Mutating a nanobody against an actinomycete general stress protein

The target was a general stress protein from Actinomycetes containing an FMN-binding split barrel domain, and the sequence may cover just one domain.

Target sequence: MDKHTTPAEHAANLDDLIKGQRFVMFTTRDADGALTSRPMTIAEREESVFRFITQGDNDVSTQSDGQQVNLSLMDGSAYVSMSGTGRVERDTAKKRELWNRIQEAYAGDAEDPANVILEVNVNTAEYWDGGSQVATLIGLAKAAVTGERPDQGEHGTVQL

Starting nanobody: QLQLVESGGGLVQAGGSLRLSCTASGRTFALGWFRQGPGKEREFVASILWLLGSTYYADSVKGRFTISRDNAKNTLYLQMNSLKSEDTAVYYCAKLTYLGTTSGGEITVRADVWGKGTRVTVSS

Predicted structure:
């Protein structure tokens, strides 16, 4: 094993790195108002901020800067949806810092002005993992007491 | 069937610290800590969404409690610092089937598998 990191530190860092390399479907709103999605690899997650490396002139970058976006994924029976605000970071020094942290072979040249960091600051998130009908009913009652509305209105999550 | 086993509870003085553990017998995507104080309803404490590594905390414990996970041991931890008498409760580990947040910081959770709980008593 690598002698630069203790076994405990290695295990924790490896888990974070594996999760940071996951794909999400990244949804943006185009100029016509249509929602479109494409897969994007998560370069880094720091708290509620997700970072992606991409080209500054592509549709995901131009449609994300200062705009609401959605990140979604599923793995087995689990589903995640995250809504947040996008921001394109072009500063070369910040690009070098990120490239150094992730050591990503496919990141491209940090000095190339075509490469940007696309940041998404997540405001809200939802997570589902198919539970039993009984467990769902119990959780909804407790959620109502704590203030978040259960699936009552016109949500598409009603079991049909 | 998935089983969750809590440990680490005990008696501690106010201002003290305690670390709870929860070992899972199988794969999980989201686990959380809940607690039930004397005469109170069970309430959410903290959770970790394993898929993306994000963590969520009830307002009453933010800054004092830290949730973490050791994937090699399939174990969830709750580090509780600056304990107060109102933290006295039975603490439960649970598998989440739903977690949602709002921009206002409200957290909604649902769970379907529960551990037996571990008692924490904070004396003044």
């Amino acid at each position: 094993m690598d002698k630069h990191t203790t076994p405990a530190e290695h295990a924790a860092n490896l888990d974070d790195l594996i999760k940071g390399q996951r794909f999400v479907m990244f949804t943006t709103r185009d100029a016509d108002g249509a929602l479109t999605s494409r897969p994007m690899t998560i370069a880094e997650r720091e708290e509620s901020v997700f970072r992606f490396i991409t080209q500054g002139d592509n549709d995901v970058s131009t449609q994300s800067d200062g705009q609401q976006v959605n990140l979604s994924l599923m793995d087995g029976s689990a589903y995640v949806s995250m809504s947040g605000t996008g921001r394109v970071e072009r500063d070369t020094a910040k690009k070098r810092e990120l490239w150094n942290r992730i050591q990503e072979a496919y990141a491209g040249d940090a000095e190339d002005p075509a490469n940007v960091i696309l940041e998404v600051n997540v405001n809200t998130a939802e997570y589902w993992d198919g539970g039993s009908q009984v467990a769902t009913l119990i959780g909804l009652a407790k959620a109502a007491v704590t203030g978040e509305r259960p699936d009552q209105g016109e949500h598409g999550t009603v079991q049909l | 069937q998935l089983q969750l086993v809590e440990s680490g509870g005990g008696l501690v003085q106010a201002g003290g610290s305690l670390r709870l553990s929860c070992t899972a017998s199988g794969r999980t995507f989201a686990l959380g800590w809940f607690r039930q104080g004397p005469g109170k309803e069970r309430e959410f404490v903290a959770s970790i969404l394993w898929l993306l590594g994000s963590t969520y905390y009830a307002d009453s414990v933010k800054g004092r409690f830290t949730i973490s996970r050791d994937n090699a041991k399939n174990t969830l931890y709750l580090q509780m610092n600056s304990l107060k008498s109102e933290d006295t409760a039975v603490y439960y580990c649970a598998k989440l089937t739903y977690l949602g947040t709002t921009s206002g910081g409200e957290i909604t959770v649902r769970a379907d598998v529960w551990g037996k709980g571990t008692r924490v008593t904070v004396s003044s």

Residues are numbered sequentially along each chain, not by an antibody scheme. All structures and changes in binding were predicted by computer, and none was measured.

In the starting design, binder T97, L99 and T101 paired backbone to backbone with a target strand at D129, Y127 and A125. Binder K95 formed a salt bridge with target D129, while binder Y98 hydrogen-bonded to target E126 and lay against W128. Binder F29, A30, L49 and L99 gathered around target Y127. Binder L51 and L52 covered a largely hydrophobic patch including target F50, L73 and M82. Binder R27 formed a salt bridge with target D75, and binder L52 and G53 made backbone hydrogen bonds to target R45.

Each mutant of the nanobody was compared with the reference, the best design up to that point.

1. L52V improved the modelled interface and became the reference. Valine kept leucine's backbone hydrogen bond to target R45 and its packing against F50, L73 and M82. The pose shifted, and binder L51 left target L73 for A78 and V80. The shorter hydrophobic side chain may have let the loop settle more comfortably.

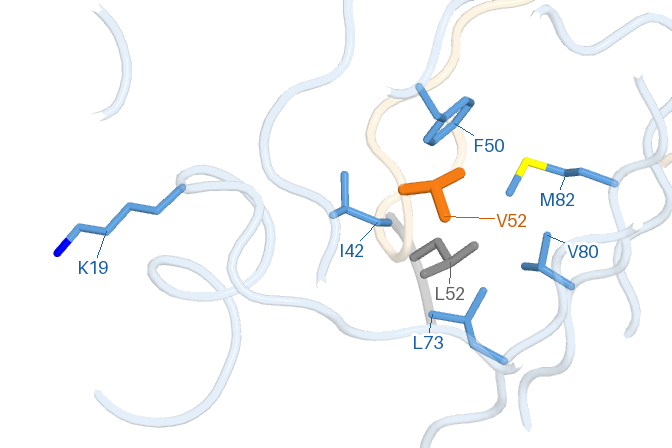
L52V near target F50, L73 and M82, with the old side chain gray, the new one orange and target residues blue. The close-ups each come from a single predicted structure, whose polar contacts are dashed; only those that persist from model to model count as bonds in the text.

2. R110K left predicted affinity about the same and was not kept. Arginine had only grazed target H155 and G156, and in the shifted pose lysine found no lasting partner. The swap preserved the positive charge and apparently gave up little.

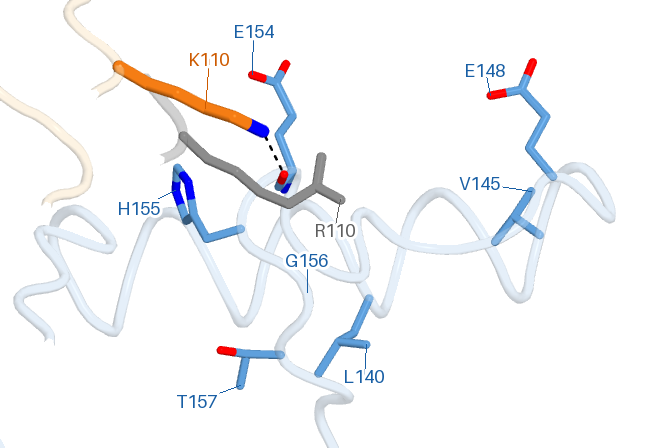
R110K with target E154, H155 and G156.

3. V109M was computed to be highly unfavorable. Valine had made no consistent contact with the target, and the mutant could not be placed reliably, so the contacts do not explain the loss.

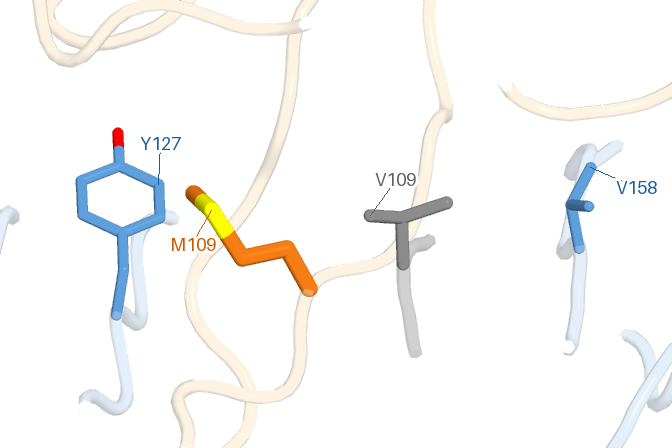
V109M overlaid on the reference pose, with target Y127 and V158.

4. With T97N, predicted affinity was far lower. Threonine had paired with target D129 through the backbone, and the mutant had no dependable pose. Asparagine offers the same backbone groups, but beta-branched threonine favors an extended chain and may have held them in position.

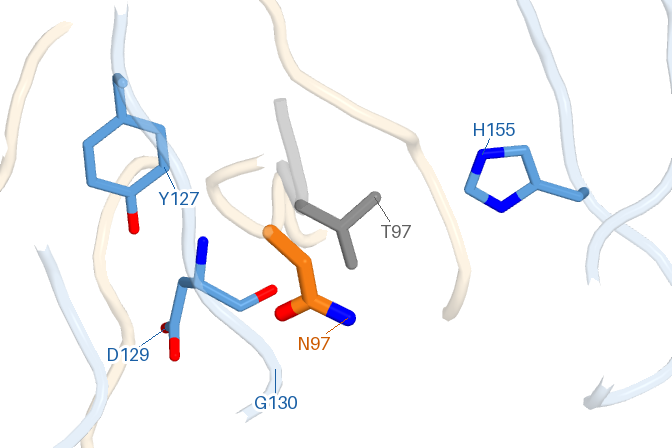
T97N overlaid on the reference pose, with target Y127 and D129.

5. I107N was expected to be a much weaker binder. Isoleucine had no persistent target contact, yet its replacement left the binding mode uncertain. Its hydrophobic side chain might support the nanobody's own loop, though the interface contacts cannot show this.

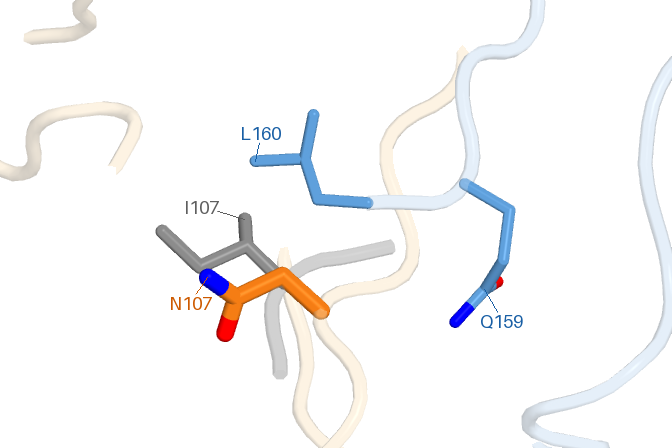
I107N overlaid on the reference pose, with target Q159 and L160.

6. A111N made the modelled interface deteriorate sharply. Alanine had not steadily engaged the target, and no convincing complex emerged with the larger, polar asparagine. No direct contact accounts for this result.

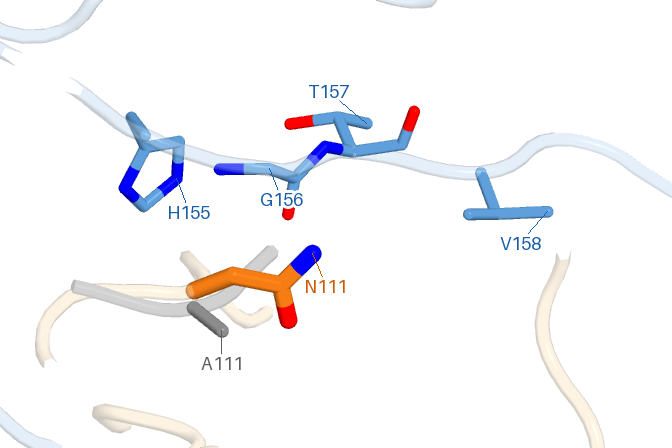
A111N overlaid on the reference pose, with target H155 to V158.

7. L51T/V52T gave far lower predicted affinity. Binder L51 had rested against target R22, D75, A78 and V80, and binder V52 against target F50, L73 and M82. The mutant's placement was unreliable. Hydroxyl groups probably suit this greasy patch poorly, although the cost cannot be assigned to either mutation alone.

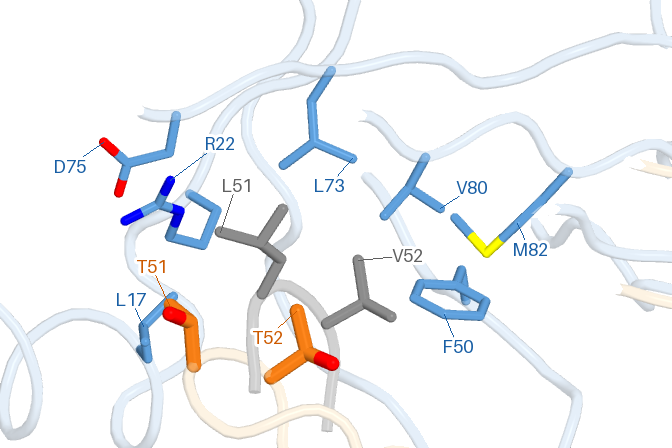
L51T/V52T overlaid on the reference pose, with target F50, L73, V80 and M82.

8. F29Y was computed to be favorable and joined L52V in the reference. The ring still lay against target D75, A78 and Y127, and the residue gained a hydrogen bond to the backbone of D75 as the pose adjusted. Tyrosine's hydroxyl plausibly added a polar link without sacrificing aromatic packing.

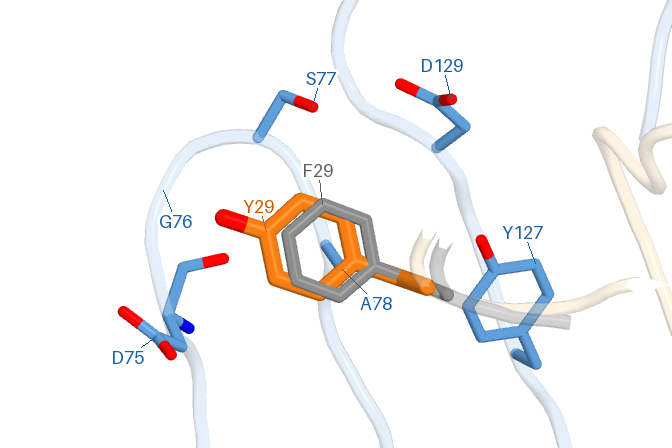
F29Y with target D75, A78 and Y127.

9. L51I/T101V was expected to be a weaker binder. Isoleucine retained leucine's contacts and added target L73. Valine kept the backbone pairing with target A125 and packed against it, but lacked the hydroxyl for threonine's additional hydrogen bond. The pose moved, and binder Y29 lost its hydrogen bond to target D75. These polar losses may have outweighed the added packing, but neither mutation was tested alone.

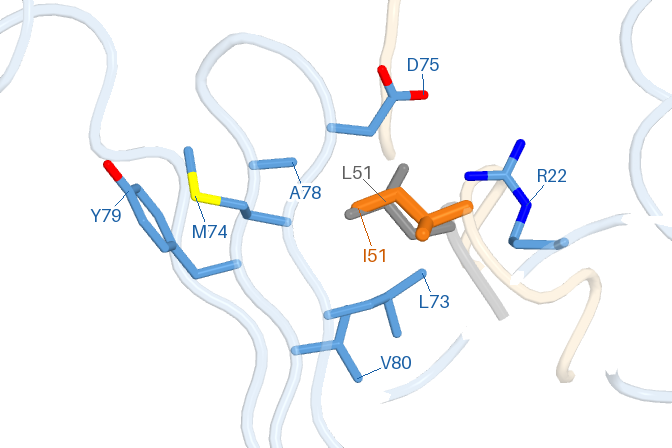
L51I with target R22, L73, D75 and V80.

10. R110G lowered predicted affinity greatly. In this reference, arginine had merely brushed target Q152 and E154. Glycine made no stable contact, the pose shifted, and binder Y98 stopped packing against target E126. Since lysine had been tolerated here, glycine's flexibility or the loss of a long, charged side chain may have unsettled the loop.

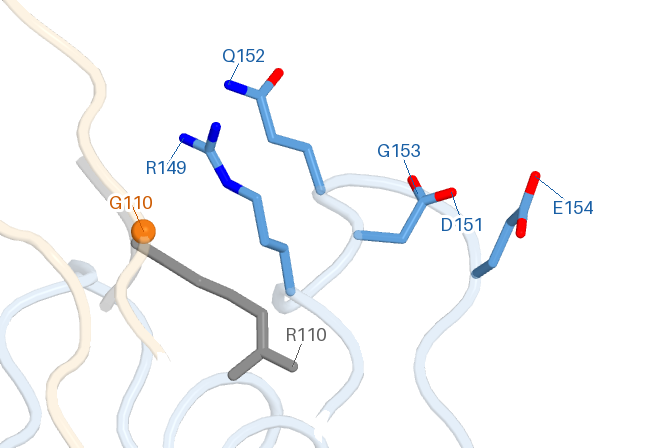
R110G with target Q152 and E154.

11. With G53D/L96V, the modelled interface deteriorated severely. Aspartate preserved the backbone hydrogen bond to target R45, and valine packed against target Y127, which leucine had only skimmed. In the altered pose, however, binder V52 lost target M82 and binder L99 lost its packing against target Y127. The damage may have come through these neighbors, and either mutation could be responsible.

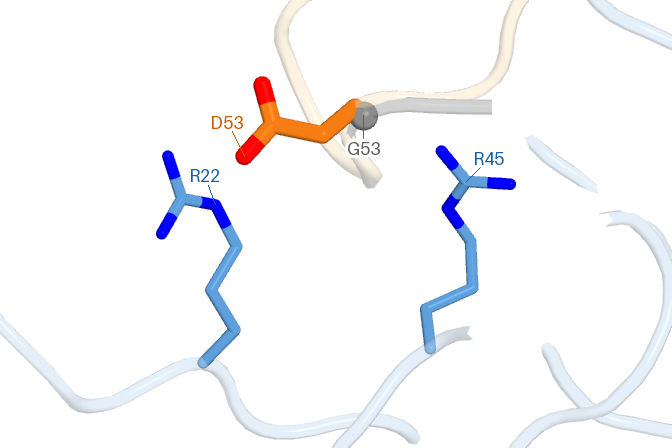
G53D with target R22 and R45.

12. S103A was computed to be strongly unfavorable. Serine had only slight contact with target N123 and T124, yet without its hydroxyl the complex had no well-defined arrangement. Such faint contacts do not explain so large a change.

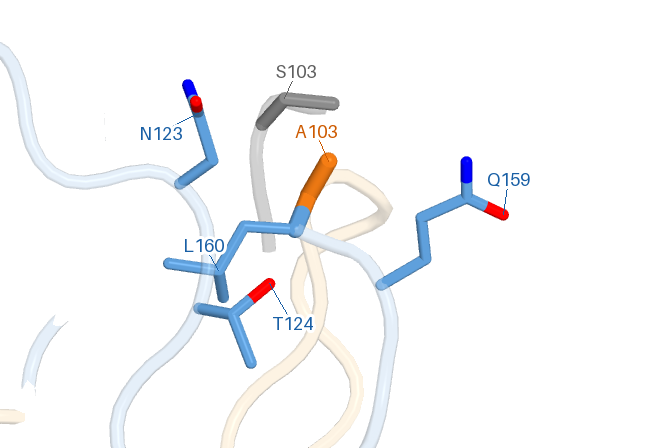
S103A with target N123 and T124.

13. L51K was expected to be a far weaker binder. Leucine had made a backbone hydrogen bond to target R22 and nestled against D75, A78 and V80. The lysine mutant could not be positioned with confidence. Despite the nearby aspartate, a charge was probably costly to bury beside the nonpolar residues.

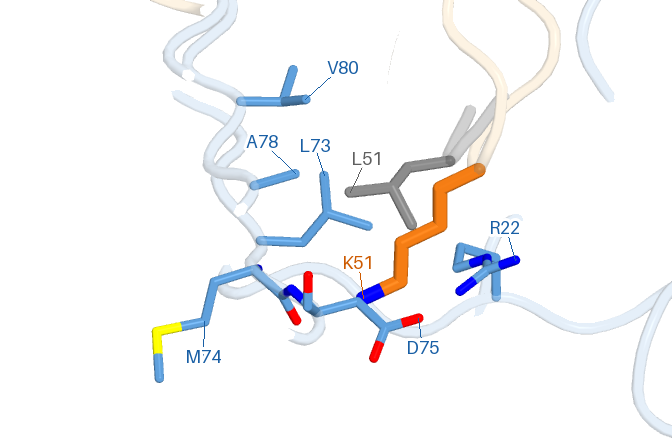
L51K overlaid on the reference pose, with target D75, A78 and V80.

14. For L51Q, predicted affinity was much lower. The same leucine contacts were at stake, and again no trustworthy pose emerged. Glutamine is polar but neutral, which suggests that this position needed a hydrophobic side chain and that avoiding charge was not enough.

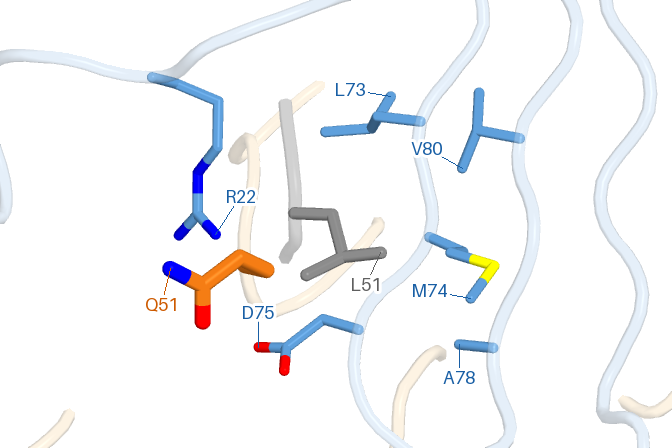
L51Q overlaid on the reference pose, with target L73, D75 and V80.

15. L96W caused a large deterioration of the modelled interface. Leucine had lightly touched target Y127 and D129, and the mutant's orientation was uncertain. The bulky indole may not have fitted beside the paired strands.

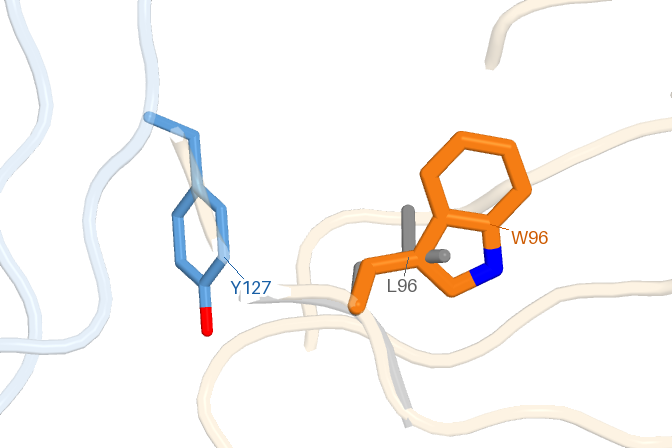
L96W overlaid on the reference pose, with target Y127.

16. W50I/G100R gave higher predicted affinity, and both mutations entered the reference. Binder position 50 had no regular target contact before or after. Arginine lay against target E126, which glycine had scarcely reached. As the pose shifted, binder L96 gained a backbone hydrogen bond to target Y127, and binder S103 gained backbone pairing and packing with target N123. Binder Y29 lost its hydrogen bond to target D75, and binder L51 left target A78 and V80. Longer strand pairing and a positive charge near glutamate may have outweighed these losses, but neither mutation can be credited separately.

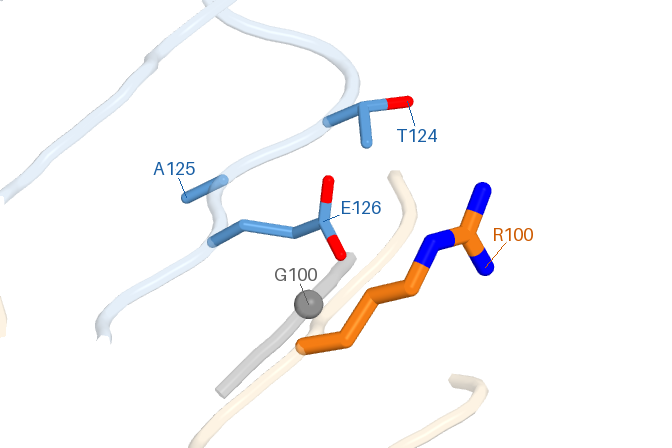
G100R with target T124, A125 and E126.

17. S54L was computed to be roughly neutral, and the reference stayed as it was. Serine had just reached target R45, whereas leucine lay against R45, F50 and M82. The contacts do not reveal why the extra packing brought no gain.

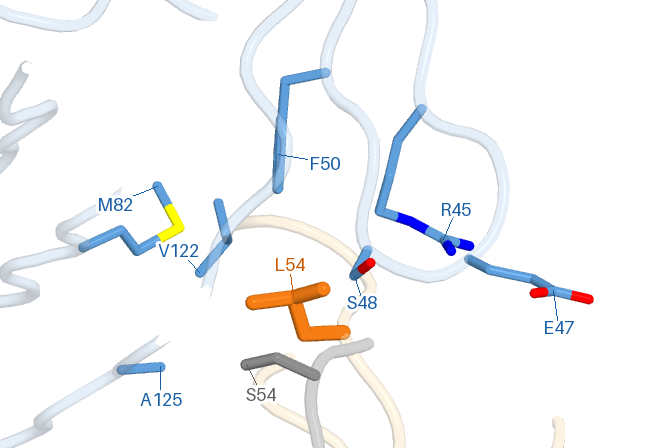
S54L with target R45, F50 and M82.

The best design was F29Y/W50I/L52V/G100R. It was expected to be a far stronger binder than the starting nanobody, although its interface was predicted with only moderate confidence.

Final nanobody: QLQLVESGGGLVQAGGSLRLSCTASGRTYALGWFRQGPGKEREFVASILILVGSTYYADSVKGRFTISRDNAKNTLYLQMNSLKSEDTAVYYCAKLTYLRTTSGGEITVRADVWGKGTRVTVSS

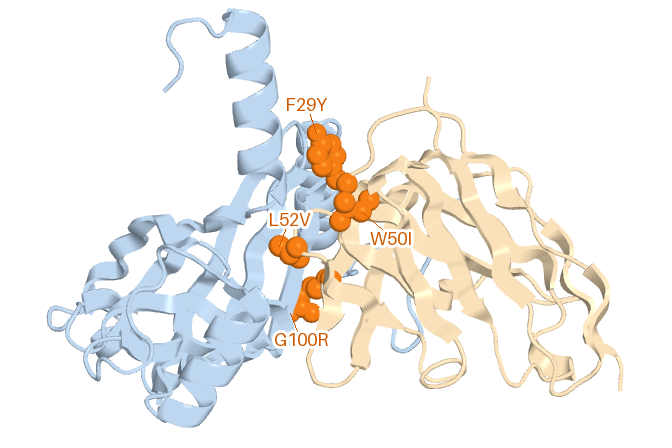
The final complex, with the target pale blue, the binder pale orange and side chains that differ from the start as orange spheres.

Against this target, the predictions favored a binder whose residues 96 to 103 ran along the target strand from N123 to D129, joined by backbone hydrogen bonds. They favored keeping binder T97 and S103, with binder K95 facing target D129 and binder Y98 meeting target E126 and W128. Binder R100 beside target E126 was favorable when introduced together with W50I. Target Y127 was best surrounded by binder A30, L49, L99 and a tyrosine at position 29, with binder R27 pairing with target D75 nearby.

For the patch around target F50 and L73, the predictions favored hydrophobic residues at binder positions 51 and 52, leucine and valine respectively, with that loop making backbone hydrogen bonds to target R22 and R45. They argued against polar or charged residues at binder position 51, tryptophan at 96 and glycine at 110. They also favored retaining binder I107, V109 and A111, where the replacements tried were very costly even though the original residues had no steady hold on the target.